The site on this target, a ricin B lectin domain-containing protein from Orbiliaceae, poses a mixed chemical problem. Arginine-bearing loops lie alongside an acidic helical stretch, with nonpolar side chains scattered among the charges. A binder, here a 69-residue miniprotein, faces both signs of charge on an irregular surface. All structures and binding calls below come from computation, and none is measured.

Target sequence: MSFAPAQYYIYGSGPFANRTVSRSTIEDRSLFPKQIWLLSPGTQISFPWTVIKSDTGYVFQSRGASIGEDEEAVVAIINERWNTYIDWTVEPVQNDEDIYRIRTQDGKYWTIEEERGRAGNRIVLRNSGEGVQDFRIVRINTDLTEEEYEYAYHRTNHREHRGSGKGLDADPQSRFGYGKRQKTFCS

Starting binder: MRRRRLRLLRRTQVVKGEDILYYYIVYEGDEDDDDAALATILPESGVFWFGDRMYRFASAEELVRRLNQ

Structure prediction before any mutation:
């Protein structure tokens, strides 16, 4: 199954198969990156993922925020002043069509942390084989409007240009790519 | 079934030496719970995500008015 620009749900595998991987509905009120969780059993609300292909991997987005890392936690970066975005590599598990492992380019894998937290188990980054790292990723029909999808795509391209300059030295011209100030749509 | 009301709150946080003005949304009654934000909004972005949907706004004042109608 290929990852096209679409929405997906991510679930645990094996004993975790009925639990979703998502941002929590309720998060702290800071601008710091937001933890990605394997949500607690019985949690009724989770969010789908938007996946965009970049030049170097896949960009995962949750509620408009691209996914990266903060001190070995997998997080949604809601403030672009944090610049630890990751282009993810998605590896199929050969014996299962829906089961994948998700990693950095240098081999750190999305891993279910054993300790329980407020919203469930944290998703963290570890070396291969250091915990539960298999996830079921299921494509769904996207509900995103064409404008919402194009915003996510343009944000992905803008993030890459700003990331290459923003991490060490930002390039002002890269900050004004596609999706910059056009007309505002009312809801 | 009753719908829970939403509150838009304003906050400043220092990030990398810069004072950043932003907003967040909570359910009414959760204003004092530091771990209860439903959404965080940077006003310069002109968009916010509530749930899984994107909304555009022209200003924080417009957004507050919409949420409080």

Each step makes substitutions in the binder and is compared with the baseline, the best design so far.

## Step 1: Y22L and R53F

The predicted binding call for Y22L with R53F is a large loss. Binder Y22 lies across target R29, S30 and L31 and hydrogen-bonds to the R29 backbone, while binder R53 forms a salt bridge with target E148. Leucine has no hydroxyl and phenylalanine no charge. The variant has no reliable pose, so explanations rest on the baseline's contacts.

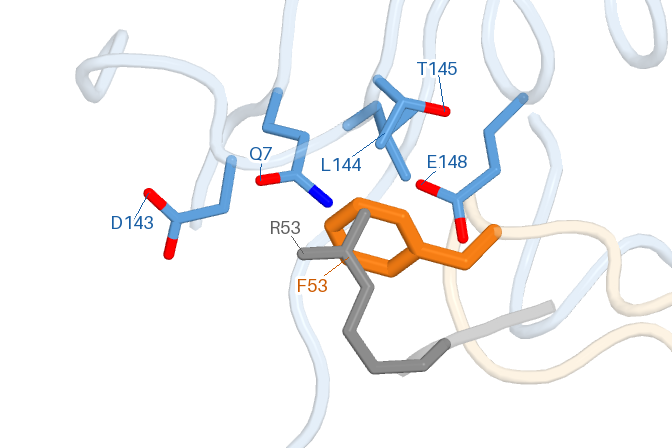
R53F overlaid on the baseline pose near target L144, T145 and E148, with the old side chain gray, the new one orange and target residues blue. These views use one predicted model apiece and draw its polar contacts as dashes; the description keeps to bonds found in a majority of the models.

## Step 2: Q13I and D32A

With Q13I and D32A in place, predicted binding falls sharply. Binder Q13, on the first strand, rests against target L31 and hydrogen-bonds to its backbone, which an isoleucine side chain cannot do. Binder D32 only grazes target R29, making Q13I the likelier cause, though no pose is dependable enough to check.

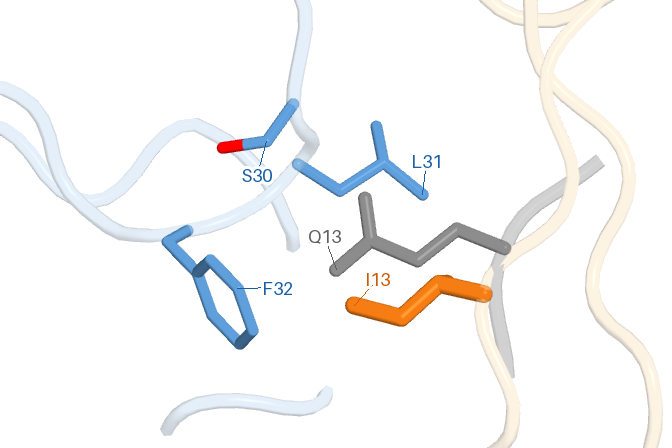
Q13I overlaid on the baseline pose beside target S30, L31 and F32.

## Step 3: I20M and D35R

The I20M, D35R variant is predicted to reduce affinity greatly and yields no credible complex. Binder I20 sits against target L31 and R81, and binder D35 pairs with target R118. Arginine at 35 probably turns attraction into repulsion, while methionine puts a more flexible chain on the second strand.

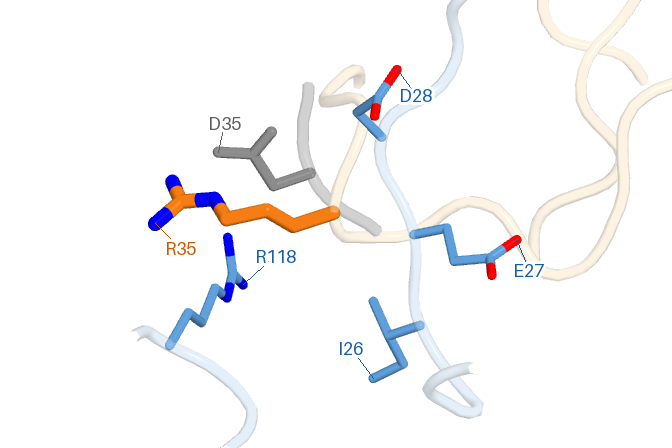
D35R overlaid on the baseline pose near target E27, D28 and R118.

## Step 4: M54S and R56K

M54S with R56K is a large predicted loss for binding, leaving the pose uncertain. On the fifth strand, binder M54 covers target E147, E148 and Y151, and binder R56 pairs with E147. Lysine preserves the charge, whereas serine gives up most of methionine's surface, which may matter more.

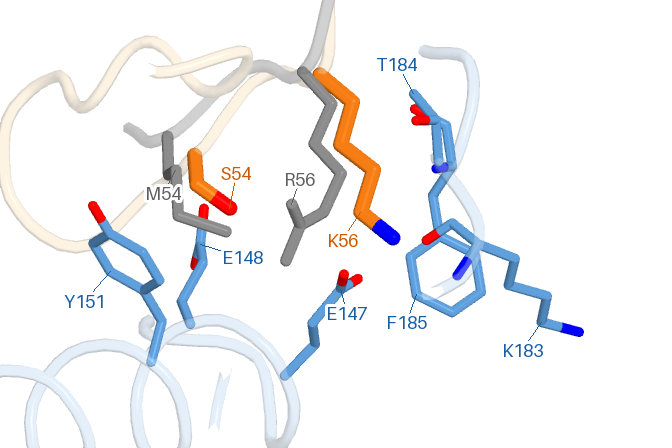
M54S and R56K overlaid on the baseline pose near target E147, E148 and Y151.

## Step 5: D32Q and D35R

Applied to the baseline, D32Q and D35R strongly disfavor predicted binding, and no firm pose emerges. Arginine again replaces the binder aspartate facing target R118, this time alongside a change at a marginal contact. The repetition supports charge repulsion without isolating it.

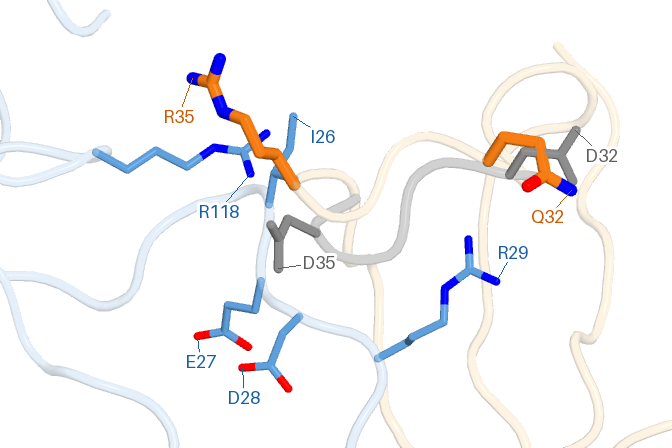
D32Q and D35R overlaid on the baseline pose near target R29 and R118.

## Step 6: D52G and M54R

The computed call for D52G with M54R is a large loss, with no trustworthy placement. Glycine removes the binder side chain touching target P48 and may loosen that loop. Arginine might seem suited to target E147 and E148, but could fit them and Y151 less snugly than methionine.

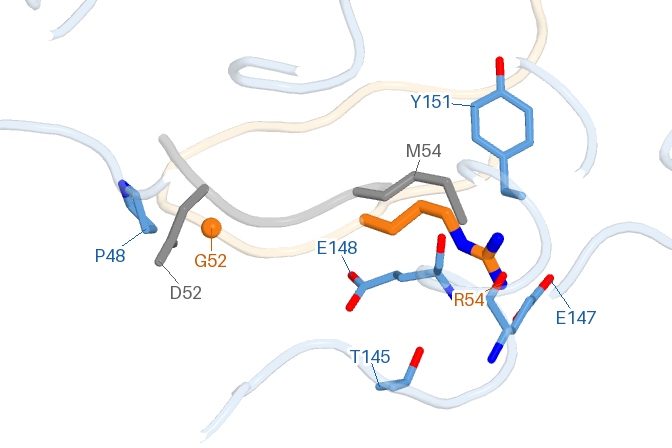
D52G and M54R overlaid on the baseline pose near target P48, E147, E148 and Y151.

## Step 7: E18D and D30M

With E18D and D30M in place, modelled binding drops steeply and the pose is unresolved. Binder E18 forms a salt bridge with target R81, which the shorter aspartate may struggle to reach. Binder D30 meets target R29 through its backbone, so methionine could act indirectly, by changing the loop's shape or charge.

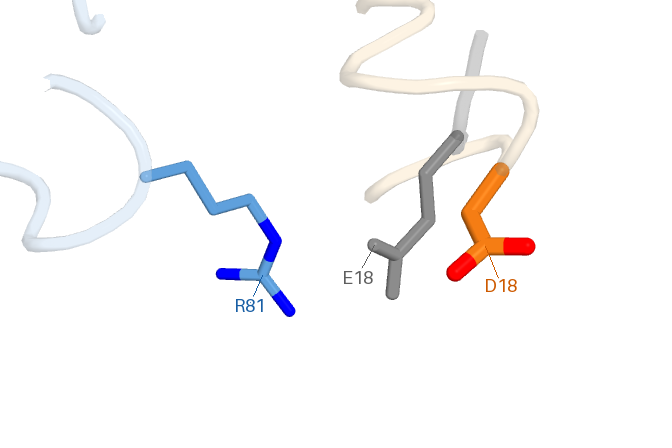
E18D overlaid on the baseline pose opposite target R81.

## Step 8: I20L and A37P

The I20L, A37P variant is expected to reduce affinity greatly and finds no convincing pose. Binder A37 lies against target R29 and shares a backbone hydrogen bond with target E27. Proline lacks an amide hydrogen and constrains the chain, so it may disrupt this pairing. Leucine also reshapes the contact with target L31 and R81.

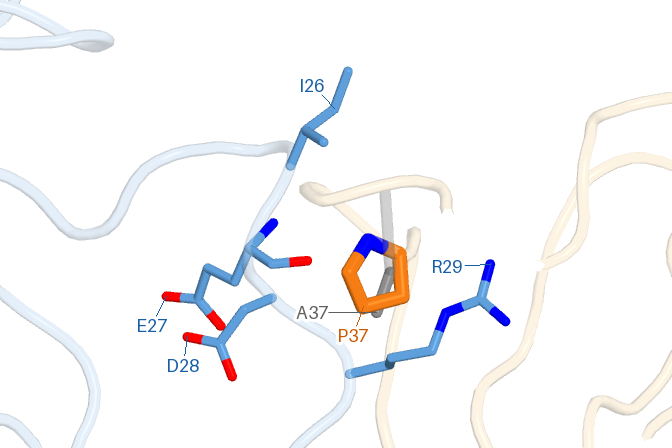
A37P overlaid on the baseline pose beside target E27, D28 and R29.

## Step 9: A37V and R53Y

A37V with R53Y is a large computed loss for binding, without a settled pose. Valine may crowd the spot where binder A37 approaches target E27 and R29. Tyrosine, like phenylalanine earlier, cannot replace the charge that binder R53 offers target E148.

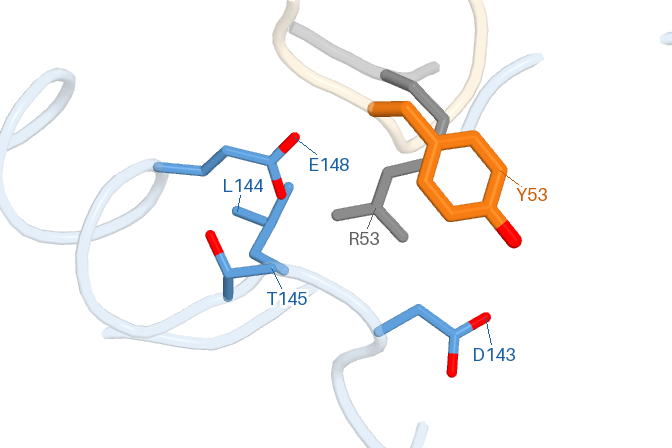
R53Y overlaid on the baseline pose near target L144, T145 and E148.

## Step 10: Q13N and R56L

Applied to the baseline, Q13N and R56L heavily disfavor modelled binding, leaving the placement in doubt. Asparagine keeps the amide of binder Q13 but may fall short of the target L31 backbone. Leucine at 56 forfeits the salt bridge to target E147.

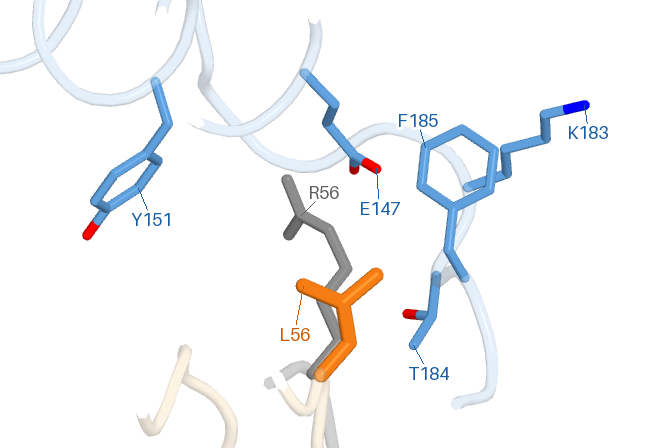
R56L overlaid on the baseline pose near target E147 and Y151.

## Step 11: I20V and T40K

The predicted call for I20V with T40K is a large loss, and no reliable complex forms in the model. Valine trims the binder side chain facing target L31 and R81. Binder T40, on the third strand, touches target I78, a nonpolar neighbor that probably suits a charged lysine poorly.

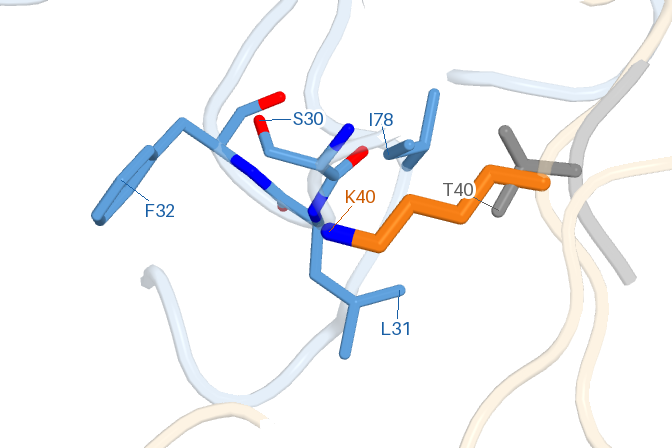
T40K overlaid on the baseline pose near target L31 and I78.

## Step 12: D35P and E44N

With D35P and E44N in place, predicted binding falls steeply and the pose becomes unclear. Proline removes the charge facing target R118 and stiffens the binder's loop, perhaps disturbing its neighbors' hold on target R29. Binder E44 only skims target R81, although asparagine removes a negative charge there too.

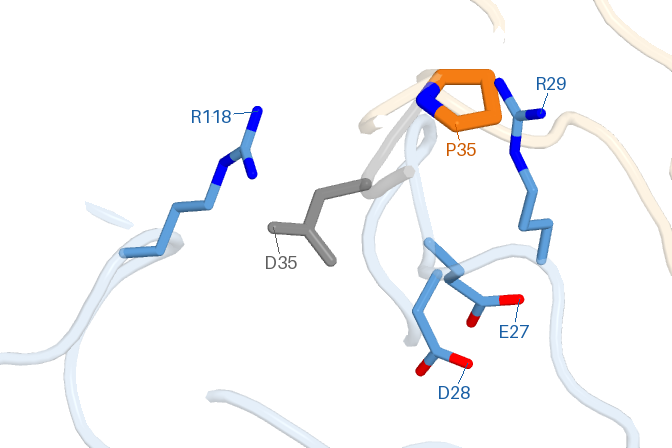
D35P overlaid on the baseline pose near target R29 and R118.

## Step 13: Y22H and M54R

The Y22H, M54R variant is computed to reduce affinity greatly, with no dependable pose. Histidine is shorter than binder Y22 and may miss the target R29 backbone. Arginine again displaces the methionine covering target E148 and Y151. Either could be responsible.

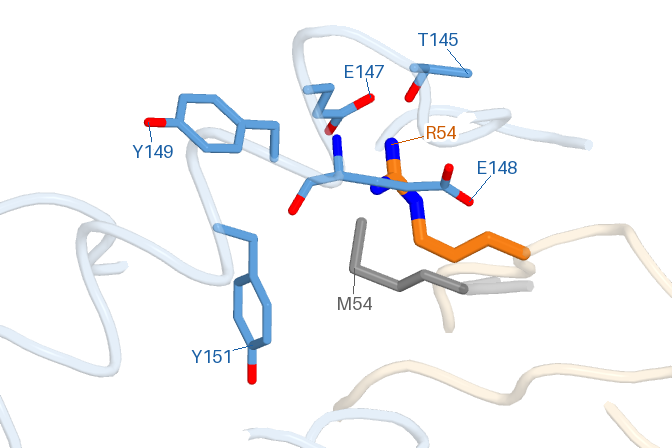
M54R overlaid on the baseline pose near target E147, E148 and Y151.

## Step 14: D34V and L42V

D34V with L42V is a large predicted loss for binding and lacks a credible pose. Binder D34 holds target R29 through both a salt bridge and backbone hydrogen bonding, and valine cannot supply the charge. Binder L42 only brushes target L31, I78 and N79, so D34V is the stronger suspect.

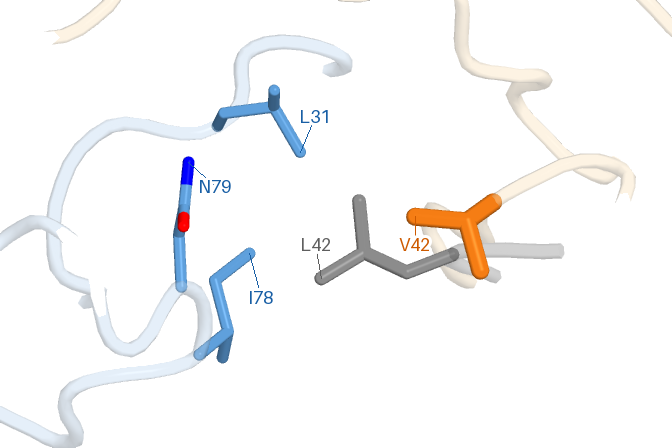
L42V overlaid on the baseline pose near target L31, I78 and N79.

## Step 15: I20V and T40I

Applied to the baseline, I20V and T40I strongly favor predicted binding, and this variant replaces the starting design as the baseline. Binder V20 retains the contacts with target L31 and R81. Binder I40 keeps target I78 and also reaches target R29, plausibly adding nonpolar contact. Elsewhere, binder D52 leaves target P48.

Step 11 differs only at position 40, so isoleucine is clearly preferred to lysine there. Whether V20 itself helps remains open.

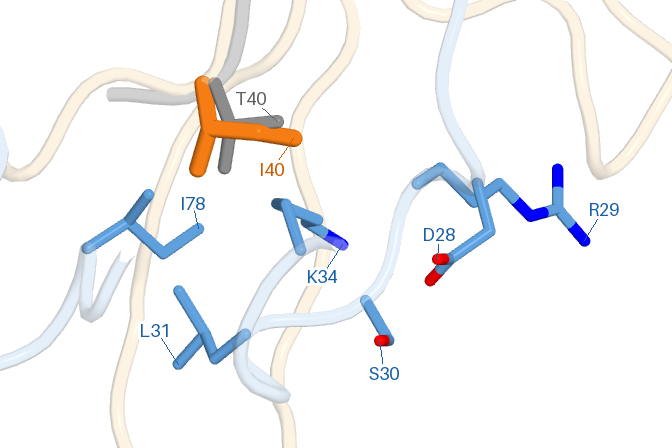
T40I among target R29, L31 and I78.

## Step 16: G51A and D52E

The computed call for G51A with D52E is a loss. The backbone of binder G51 hydrogen-bonds to target R63, whereas A51 makes no persistent target contact. Glycine may permit a loop geometry that alanine resists. Binder E52 touches target P48, where D52 in the current baseline touches target F47.

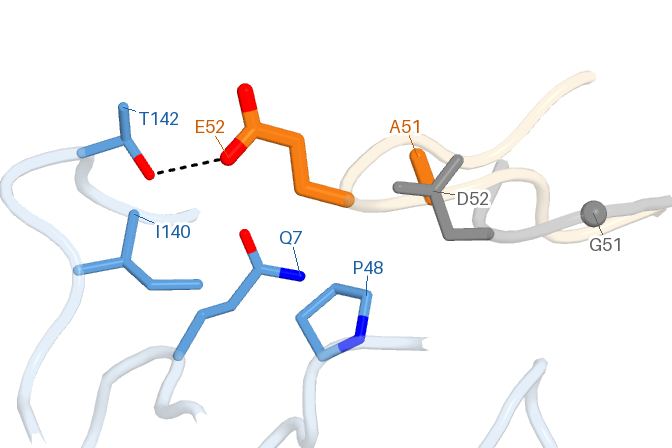
G51A and D52E, with the earlier binder overlaid on the new pose, near target Q7 and P48.

## Step 17: Y22A and D34S

With Y22A and D34S in place, predicted binding falls sharply and no firm pose remains. Alanine strips away the binder ring spanning target R29, S30 and L31, while serine removes a salt bridge to R29. Weakening the hold on this arginine from both sides is the likely cause.

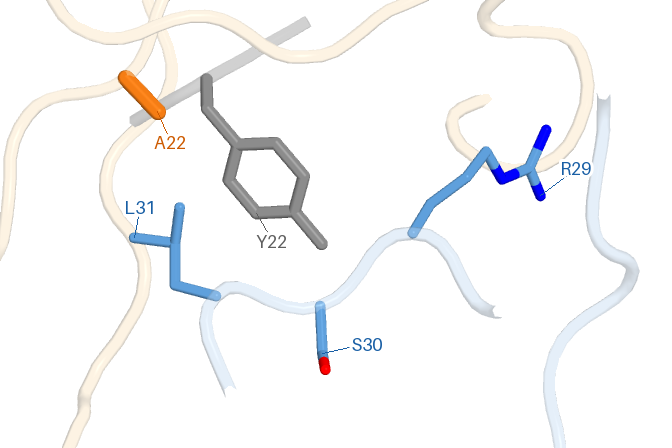
Y22A beside target R29, S30 and L31.

## Step 18: L9F and D35N

The L9F, D35N variant is predicted to enhance affinity and becomes the baseline. Neither leucine nor phenylalanine at binder position 9 makes lasting contact with the target. Binder N35 stays against target R118 but loses the salt bridge, and the pose shifts. These contacts do not explain the gain, but they show that a negative charge at 35 is dispensable here.

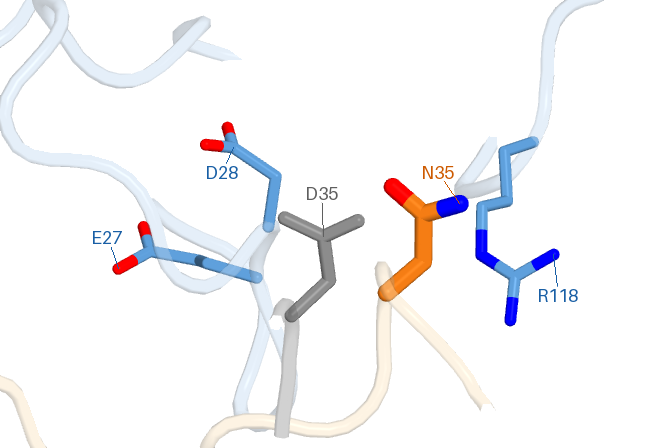
D35N near target E27, D28 and R118.

## The resulting design

The best design carries L9F, I20V, D35N and T40I. Its predicted binding is far better than the starting binder's, and its interface is modelled with confidence. In it, binder D33 forms the salt bridge with target R118, and binder E44 joins E18 in pairing with target R81.

Final binder: MRRRRLRLFRRTQVVKGEDVLYYYIVYEGDEDDDNAALAIILPESGVFWFGDRMYRFASAEELVRRLNQ

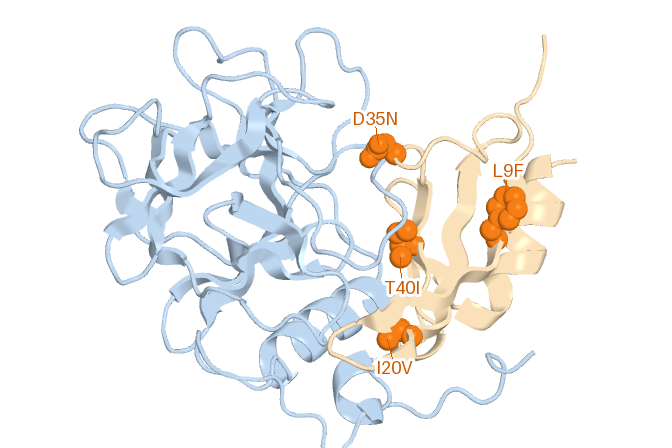
The whole final complex, with the target pale blue, the binder pale orange and side chains that differ from the start shown as orange spheres.

## What the predictions favor

The predictions favor a binder that surrounds target R29 and L31. That means tyrosines at binder positions 22 and 24, glutamine at 13, aspartate at 34, and a small alanine at 37 whose backbone pairs with target E27. Branched nonpolar side chains fill in around them: valines at 15 and 20 against target L31 and R81, and isoleucine at 40 against target R29 and I78.

Further out, the favored design sets acidic side chains against target R81 and R118, with room for neutral asparagine at 35. Binder G51 and W49 meet target R63. On the acidic helix, binder R53 and R56 pair with target E148 and E147, while M54 covers both and Y151.

The predictions argue most directly against lysine at 40. They also caution against arginine or proline at 35, larger residues at 37 or 51, shorter side chains at 13, 18 or 22, uncharged residues at 34, 53 or 56, and serine or arginine at 54. Because substitutions come in pairs, these remain inferences about individual positions.